# Minibinder substitutions against SKP1-like protein 1A

Target, SKP1-like protein 1A from Phalaenopsis equestris: MEVKMASYERRKVTLKSSDGEEFLVEEAVAMESRMICYMIWDGLAGDVIELPGVKGKFLSMIIDFCKKRVAWAAGGDGTLEGLKSDFVKVDLGTLIHLSAASFCLKTNDLVDLTSQTLANRIQGKTIEEICRALNPEE

Starting binder, 77 residues: MTEEEIAKQVLENAKAFFKIMYETNSEEQRIIAATILAALYIAAQIELKKLGISKEEREKIIQERMDKAEKEVAEEQ

Co-folded model of the target and the binder:
Amino acid sequence: MEVKMASYERRKVTLKSSDGEEFLVEEAVAMESRMICYMIWDGLAGDVIELPGVKGKFLSMIIDFCKKRVAWAAGGDGTLEGLKSDFVKVDLGTLIHLSAASFCLKTNDLVDLTSQTLANRIQGKTIEEICRALNPEE
Amino acid sequence: MTEEEIAKQVLENAKAFFKIMYETNSEEQRIIAATILAALYIAAQIELKKLGISKEEREKIIQERMDKAEKEVAEEQ
């Protein structure tokens, strides 16, 4: 007996960034964010989960990490420490934004990782240097 | 750096980012400033730990300066 193939599809959710980019992701990947977990569990999530504090560029990077973490936990190659190290191999401005996005999403591994990495990188920098990293062209 | 120099740096840097939080109309910019404030807190913890200051005392030193920075910015408005 063949059950409908559509009933075997993994559940997916659409995440919408603050600048309007949409990302269709597996629910298990999205639930690496505690904020998204609460939205889903409380029934506050519609068909689209709006994330008003996170721009699409940085949301996509966090989604990619979450996909790799889920795959690693299911027996994938590499180590969690290596995934974390790779995620923070970015410039200071990008790291600031990733830390802010991780805080908004309450992604446990990433909140601690990005906060600690950011603190280490801004140690000894002036306010001008930190602000310039946020606006590198000017 | 001495304990006093670290504490002064916390106060001055925190004021800059509390001012951004107070003056901006952008929720994104408030979150960015809060993120940098959190990182400044952690950076000060690291520096004070190098001086051998206990966890409880480091937290008090930093939090007092963060609170003062926030209050002074609010009073300037």

All structures and binding outcomes below were computational predictions, not measurements.

## Trial 1: Ile32Trp

Ile32, on the binder's second helix, lay against the target's Ile96, His97 and Leu134. What Ile32Trp did, basically, was sharply reduce predicted binding. No reliable complex emerged, perhaps because the indole was too bulky for this site.

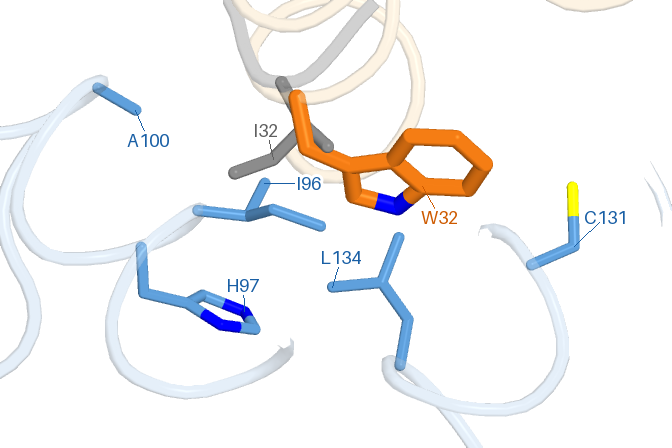
Ile32Trp near target Ile96, His97 and Leu134, with the old side chain gray, the new one orange and target residues blue. Dashes in these pictures mark polar contacts in a single prediction; the text goes by what most predictions agree on, which may be fewer bonds.

## Trial 2: Asn13Asp/Glu28Lys

Asn13, on the binder's first helix, touched target Ile127, and Glu28, on the second, formed a salt bridge with target Lys55. The predicted change in binding was a large decrease. The binder's placement became uncertain. Lys28 may have repelled Lys55, but its effect could not be separated from that of Asp13.

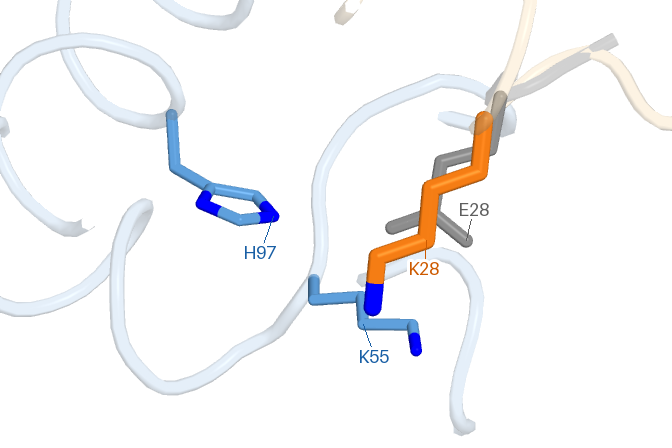
Glu28Lys, overlaid on the earlier pose, with target Lys55 and His97.

## Trial 3: Ala16Arg/Thr35Met

Binder Ala16 met target Ile127, while Thr35 rested against target Ser99 and Ala100. The pair amounted to a major downgrade in modelled binding. There was no dependable pose, and either longer side chain could have crowded the interface.

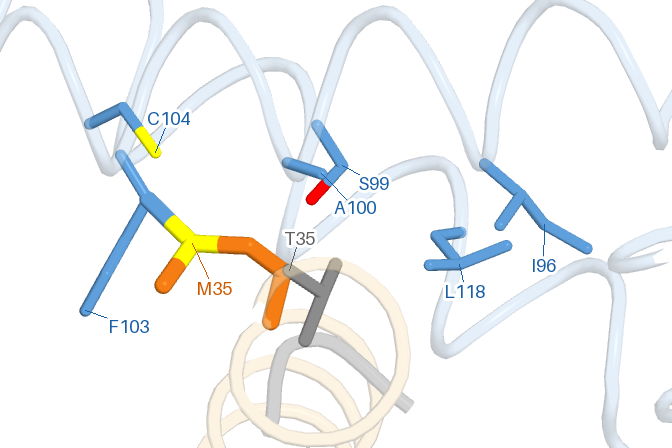
Thr35Met with target residues including Ser99 and Ala100.

## Trial 4: Ala16Ser/Glu47Ile

Alongside Ala16's contact with target Ile127, this trial altered binder Glu47, which hydrogen-bonded to target Gln123. As a result of the substitutions, predicted affinity fell steeply. No trustworthy complex formed. Serine brought a hydroxyl to a nonpolar contact and isoleucine could not keep the hydrogen bond, so either might have contributed.

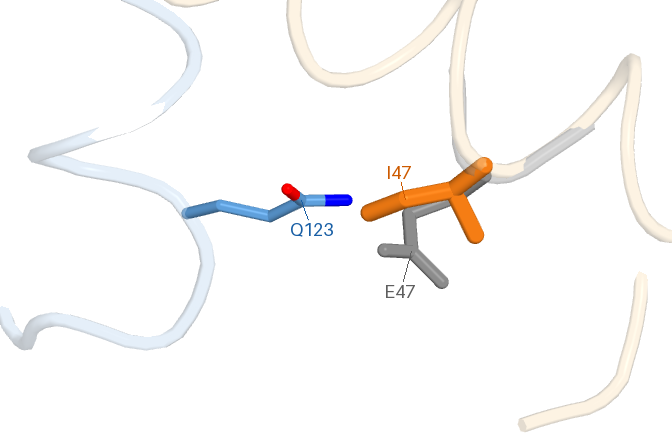
Glu47Ile, overlaid on the earlier pose, with target Gln123.

## Trial 5: Ala16Glu/Glu47Leu

The same binder residues were replaced, Ala16 beside target Ile127 and Glu47 beside target Gln123. What this pair did was greatly weaken predicted binding. The pose was again unresolved. Every replacement for Ala16 had been polar or charged, suggesting a preference for a nonpolar group, though none was tested alone.

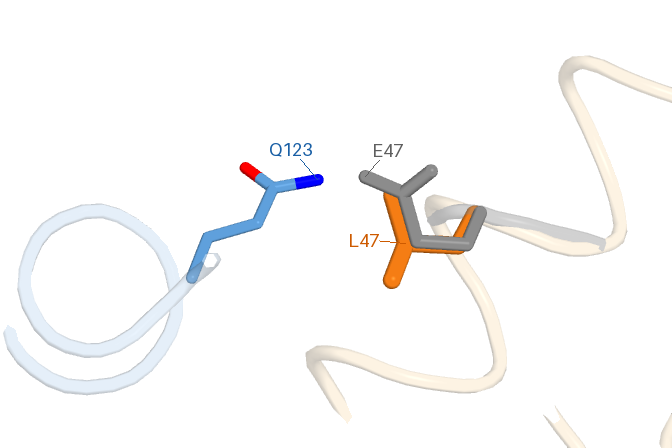
Glu47Leu, overlaid on the earlier pose, with target Gln123.

## Trial 6: Ile42Lys

Binder Ile42, on the second helix, contacted target Ser115 and Ala119. The computed change in binding was an increase, and this variant became the parent sequence. Lys42 kept both contacts and hydrogen-bonded to Ser115, while binder Ala39 and Ile46 reached target Ile122 and Gln123, respectively. Lysine probably suited this partly polar site by pairing a hydrocarbon stem with a polar tip.

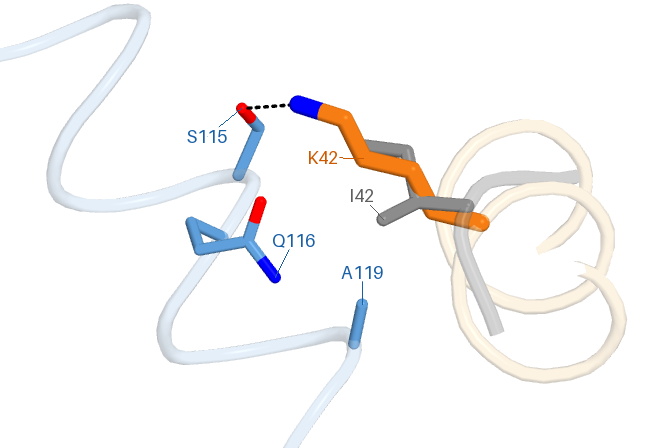
Ile42Lys with target Ser115, Gln116 and Ala119.

## Trial 7: Asn13His/Ile32Leu

In the parent sequence, Asn13 only grazed target Lys125 and Ile127, and Ile32 still met target Ile96, His97 and Leu134. The pair was an upgrade to predicted binding, and both substitutions were carried forward.

His13 hydrogen-bonded to the Lys125 backbone and leaned on Ile127. Leu32 retained only His97, and binder Ile31 and Ala43 lost contact with target Cys104 and Gln123, respectively. The new hydrogen bond may have outweighed these losses, although neither substitution was isolated.

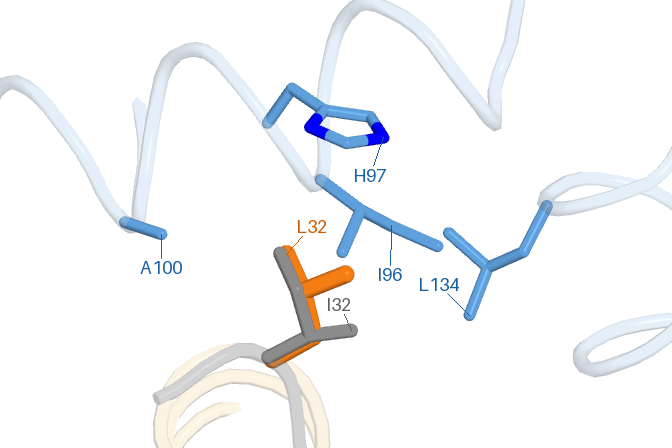
Ile32Leu with target Ile96, His97, Ala100 and Leu134.

## Trial 8: Gln29Lys

Gln29, on the binder's second helix, had no consistent partner on the target. After Gln29Lys, predicted affinity held about level, and the parent sequence was retained. Lysine found no steady partner either, which probably explained the indifference.

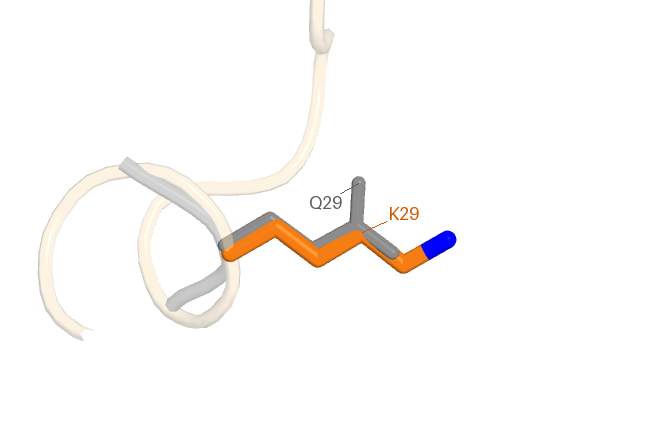
Gln29Lys, with no target residue close enough to be drawn.

## Trial 9: Ile36Trp/Ala43Ile

Binder Ile36 sat against the target's hydrophobic Ile96, Ile130 and Leu134, and Ala43 touched target Ala119. What these substitutions did was cut predicted binding drastically. The binder had no credible placement. Both remained hydrophobic but grew, so overfilling was a plausible cause.

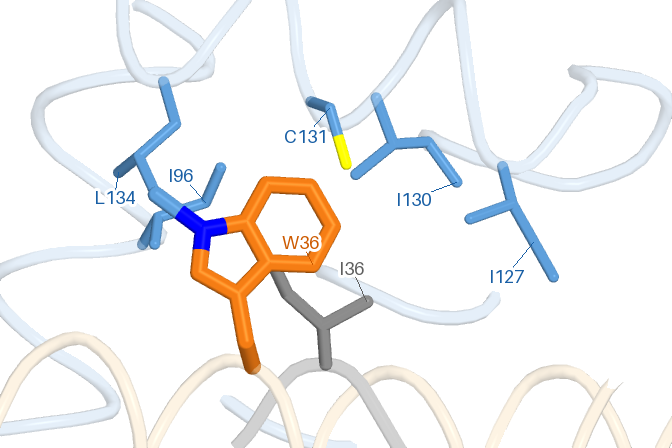
Ile36Trp with target residues including Ile96, Ile130 and Leu134.

## Trial 10: Ile31Met/Ile36Val/Ala39Asp/Ala43Leu

Along the binder's second helix, Ile31 brushed target Ala100, Ile36 met the same hydrophobic cluster, and Ala39 and Ala43 touched target Leu118 and Ala119, respectively. The modelled change in binding was a steep decrease. No reliable pose remained. Burying a carboxylate against Leu118 would be costly, but Asp39 was only one of four possible causes.

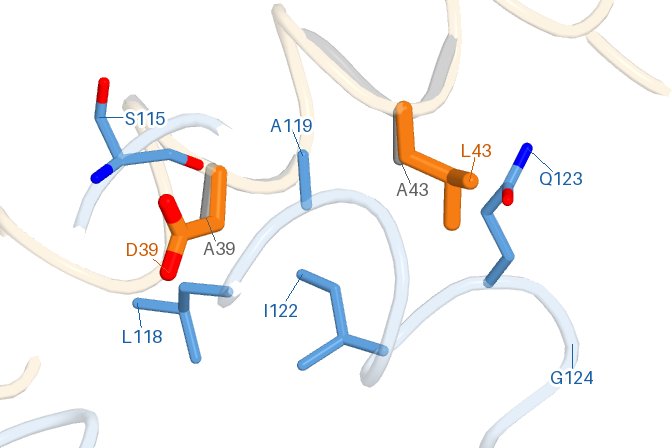
Ala43Leu and Ala39Asp, overlaid on the earlier pose, with target residues including Leu118, Ala119 and Ile122.

## Trial 11: Ala33Tyr/Leu40Val/Ala44Gly/Glu47Gln

Binder Ala33 and Ala44 had no steady target contacts, Leu40 touched target Ile122, and Glu47 hydrogen-bonded to target Gln123. Together the four were an upgrade to computed binding and defined the new parent sequence.

Tyr33 reached target Leu134, Val40 only skimmed Ile122, Gly44 stayed out of contact, and Gln47 touched Gln123 without the hydrogen bond. Binder Leu32 regained target Ile96, and Ala43 gained Ile122. Added hydrophobic coverage and closer seating of the helix might both have helped, but no single substitution could be credited.

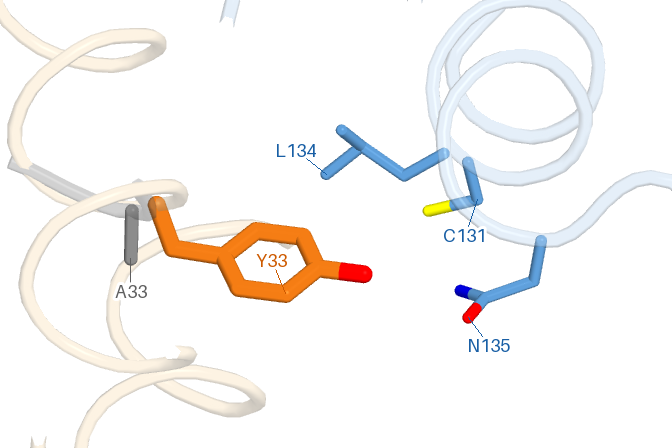
Ala33Tyr with target Cys131, Leu134 and Asn135.

## Trial 12: Val40Met

Binder Val40 made only glancing contact with target Ile122. As a result of Val40Met, predicted affinity decreased, and valine was kept. Methionine engaged Ile122 more fully, but binder His13 lost its hydrogen bond to the target's Lys125 backbone. The longer side chain may have nudged the first helix out of position.

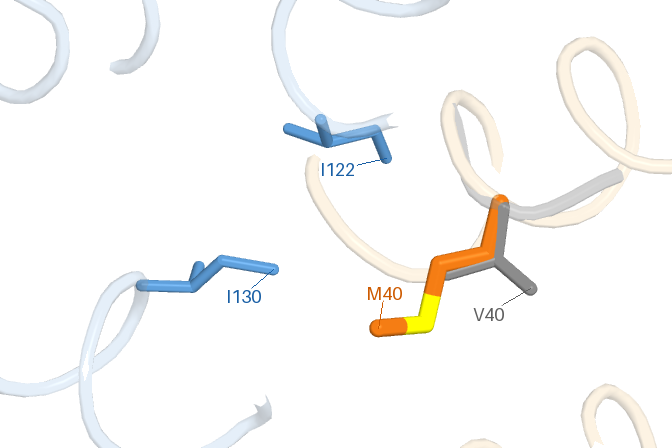
Val40Met with target Ile122 and Ile130.

## Trial 13: Glu12Ile/His13Trp/Ile31Phe/Lys42Gln

Binder Glu12 and Ile31 grazed target Ile127 and Ala100, respectively. His13 bonded to the target's Lys125 backbone and touched Ile127, while Lys42 lay along target Ser115, Gln116 and Ala119. What this set did was lower predicted binding, so it was dropped.

Trp13 spread across target Ile122, Lys125, Ile127 and Ile130 without the hydrogen bond, and Phe31 settled against Ala100. Ile12 had no steady partner, Gln42 only brushed Ser115 and Ala119, and binder Gln47 lost Gln123. The added aromatic contact apparently could not offset these losses.

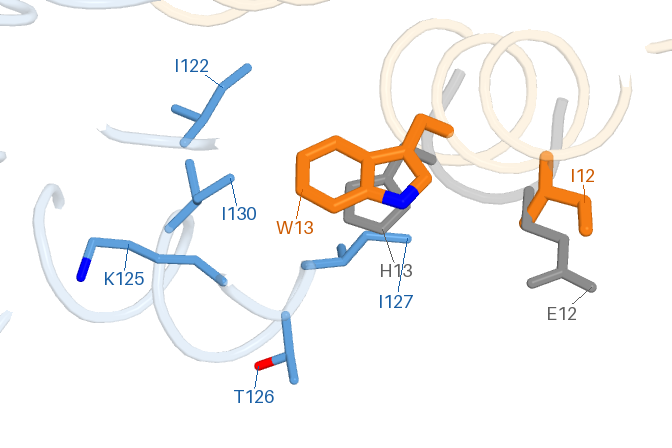
His13Trp and Glu12Ile with target residues including Lys125, Ile127 and Ile130.

## Trial 14: Gln47Glu

Binder Gln47 rested against target Gln123. The predicted change in binding for Gln47Glu was negligible, and the parent sequence stood. Glutamate restored the hydrogen bond, perhaps at an offsetting cost in lost hydration. This reversion also suggested that Glu47Gln had contributed little in trial 11.

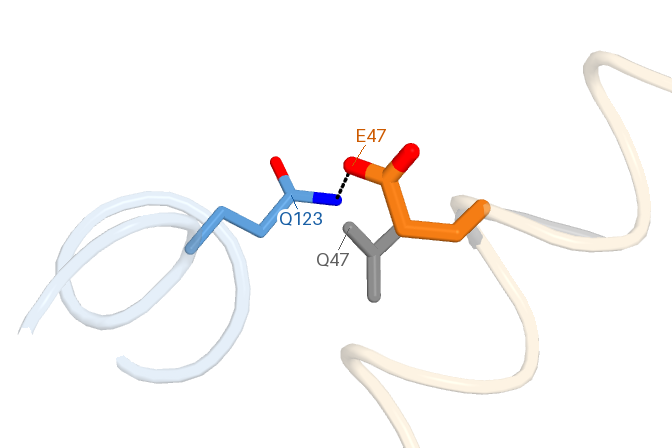
Gln47Glu with target Gln123.

## Trial 15: Ala39Ile

The methyl group of binder Ala39 met target Leu118. Ala39Ile was a severe downgrade to modelled binding and was discarded. Isoleucine touched more of the target, namely Ser115, Leu118, Ala119 and Ile122, so contacts alone did not explain the result. Its branched bulk may have wedged the helices apart.

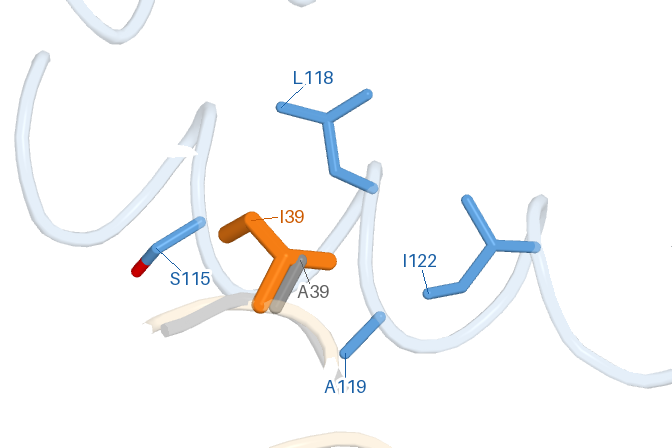
Ala39Ile with target Ser115, Leu118, Ala119 and Ile122.

## Trial 16: Glu28Tyr/Thr35Tyr/Val40Trp/Ala43Val

Binder Glu28 paired with target Lys55, Thr35 met target Ser99 and Ala100, Val40 skimmed target Ile122, and Ala43 touched target Ala119 and Ile122. With these substitutions, predicted affinity decreased, and none was kept.

Tyr28 traded the salt bridge for contact with Lys55 and a hydrogen bond to target His97. Tyr35 met target Ala100 and Phe103, Trp40 met Ile122 and Ile130, and Val43 added Gln123. However, binder Gln47 lost Gln123, and His13 lost its backbone hydrogen bond, as it had with Met40. Bulk at position 40 was therefore one suspect, and the missing salt bridge another.

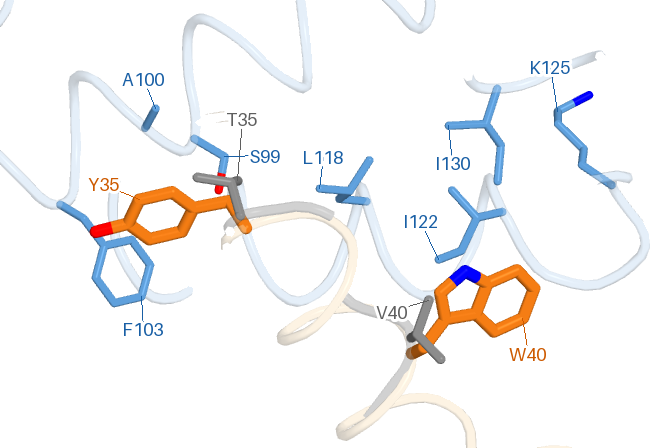
Thr35Tyr and Val40Trp with target residues including Ala100, Phe103, Ile122 and Ile130.

## Trial 17: His13Tyr/Ala43Ser

Binder His13 bonded to the target's Lys125 backbone beside Ile127, and Ala43 touched target Ala119 and Ile122. What the pair did, basically, was leave predicted binding about as it was, so the parent sequence stayed. Tyr13 kept the backbone bond and contacted target Thr126, Ile127 and Ile130. Ser43 kept alanine's contacts and hydrogen-bonded to target Gln123. Both seemed tolerated, although opposing effects could have cancelled.

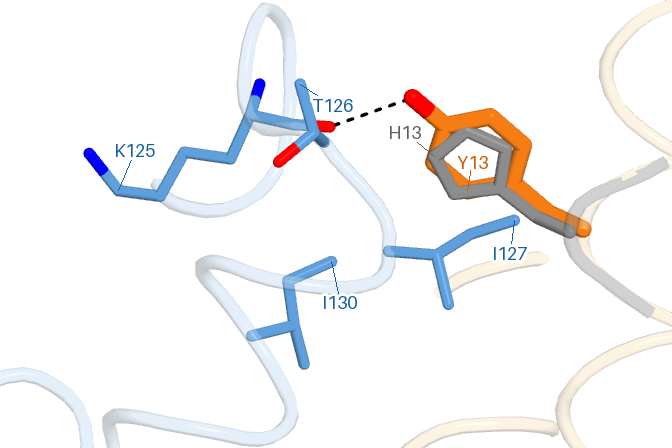
His13Tyr with target Lys125, Thr126, Ile127 and Ile130.

## What the target wants from a binder

The best design came from trial 11 and carried Asn13His/Ile32Leu/Ala33Tyr/Leu40Val/Ile42Lys/Ala44Gly/Glu47Gln. Its predicted binding was far better than the starting binder's, and its interface was modelled with confidence.

Final sequence: MTEEEIAKQVLEHAKAFFKIMYETNSEEQRILYATILAAVYKAGQIQLKKLGISKEEREKIIQERMDKAEKEVAEEQ

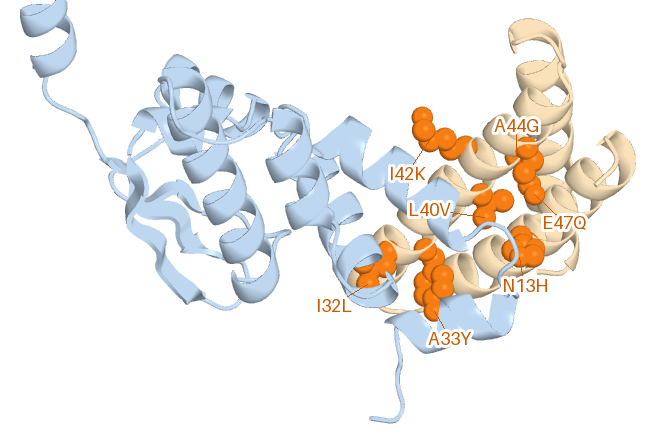
The final complex, with the target pale blue, the binder pale orange and side chains that differ from the start as orange spheres.

The predictions favored a closely fitted hydrophobic center. Binder Leu32 and Ile36 covered target Ile96 and Leu134, with Tyr33 also reaching Leu134, while Ala16 and Phe17 met target Ile127. Small side chains suited the tight spots: Thr35 against target Ser99 and Ala100, Ala39 against Leu118, Val40 near Ile122, and alanine or possibly serine at 43 against Ala119 and Ile122.

Around that center, they favored polar groups. Binder position 13 suited a ring able to hydrogen-bond to the target's Lys125 backbone, and Glu28 supplied a salt bridge to target Lys55. Lys42 lay along target Ser115, Gln116 and Ala119, though its hydrogen bond did not persist in the final model. Either glutamine or glutamate served at 47, opposite target Gln123.

The clearest changes to avoid, each computed in isolation, were tryptophan at binder position 32, isoleucine at 39 and methionine at 40. Combined substitutions also cast doubt on polar residues at 16, charge reversal at 28, larger hydrophobic residues at 35, 36 and 43, and aliphatic residues at 47. Added bulk that gained contacts at the expense of existing hydrogen bonds repeatedly came with weaker predicted binding.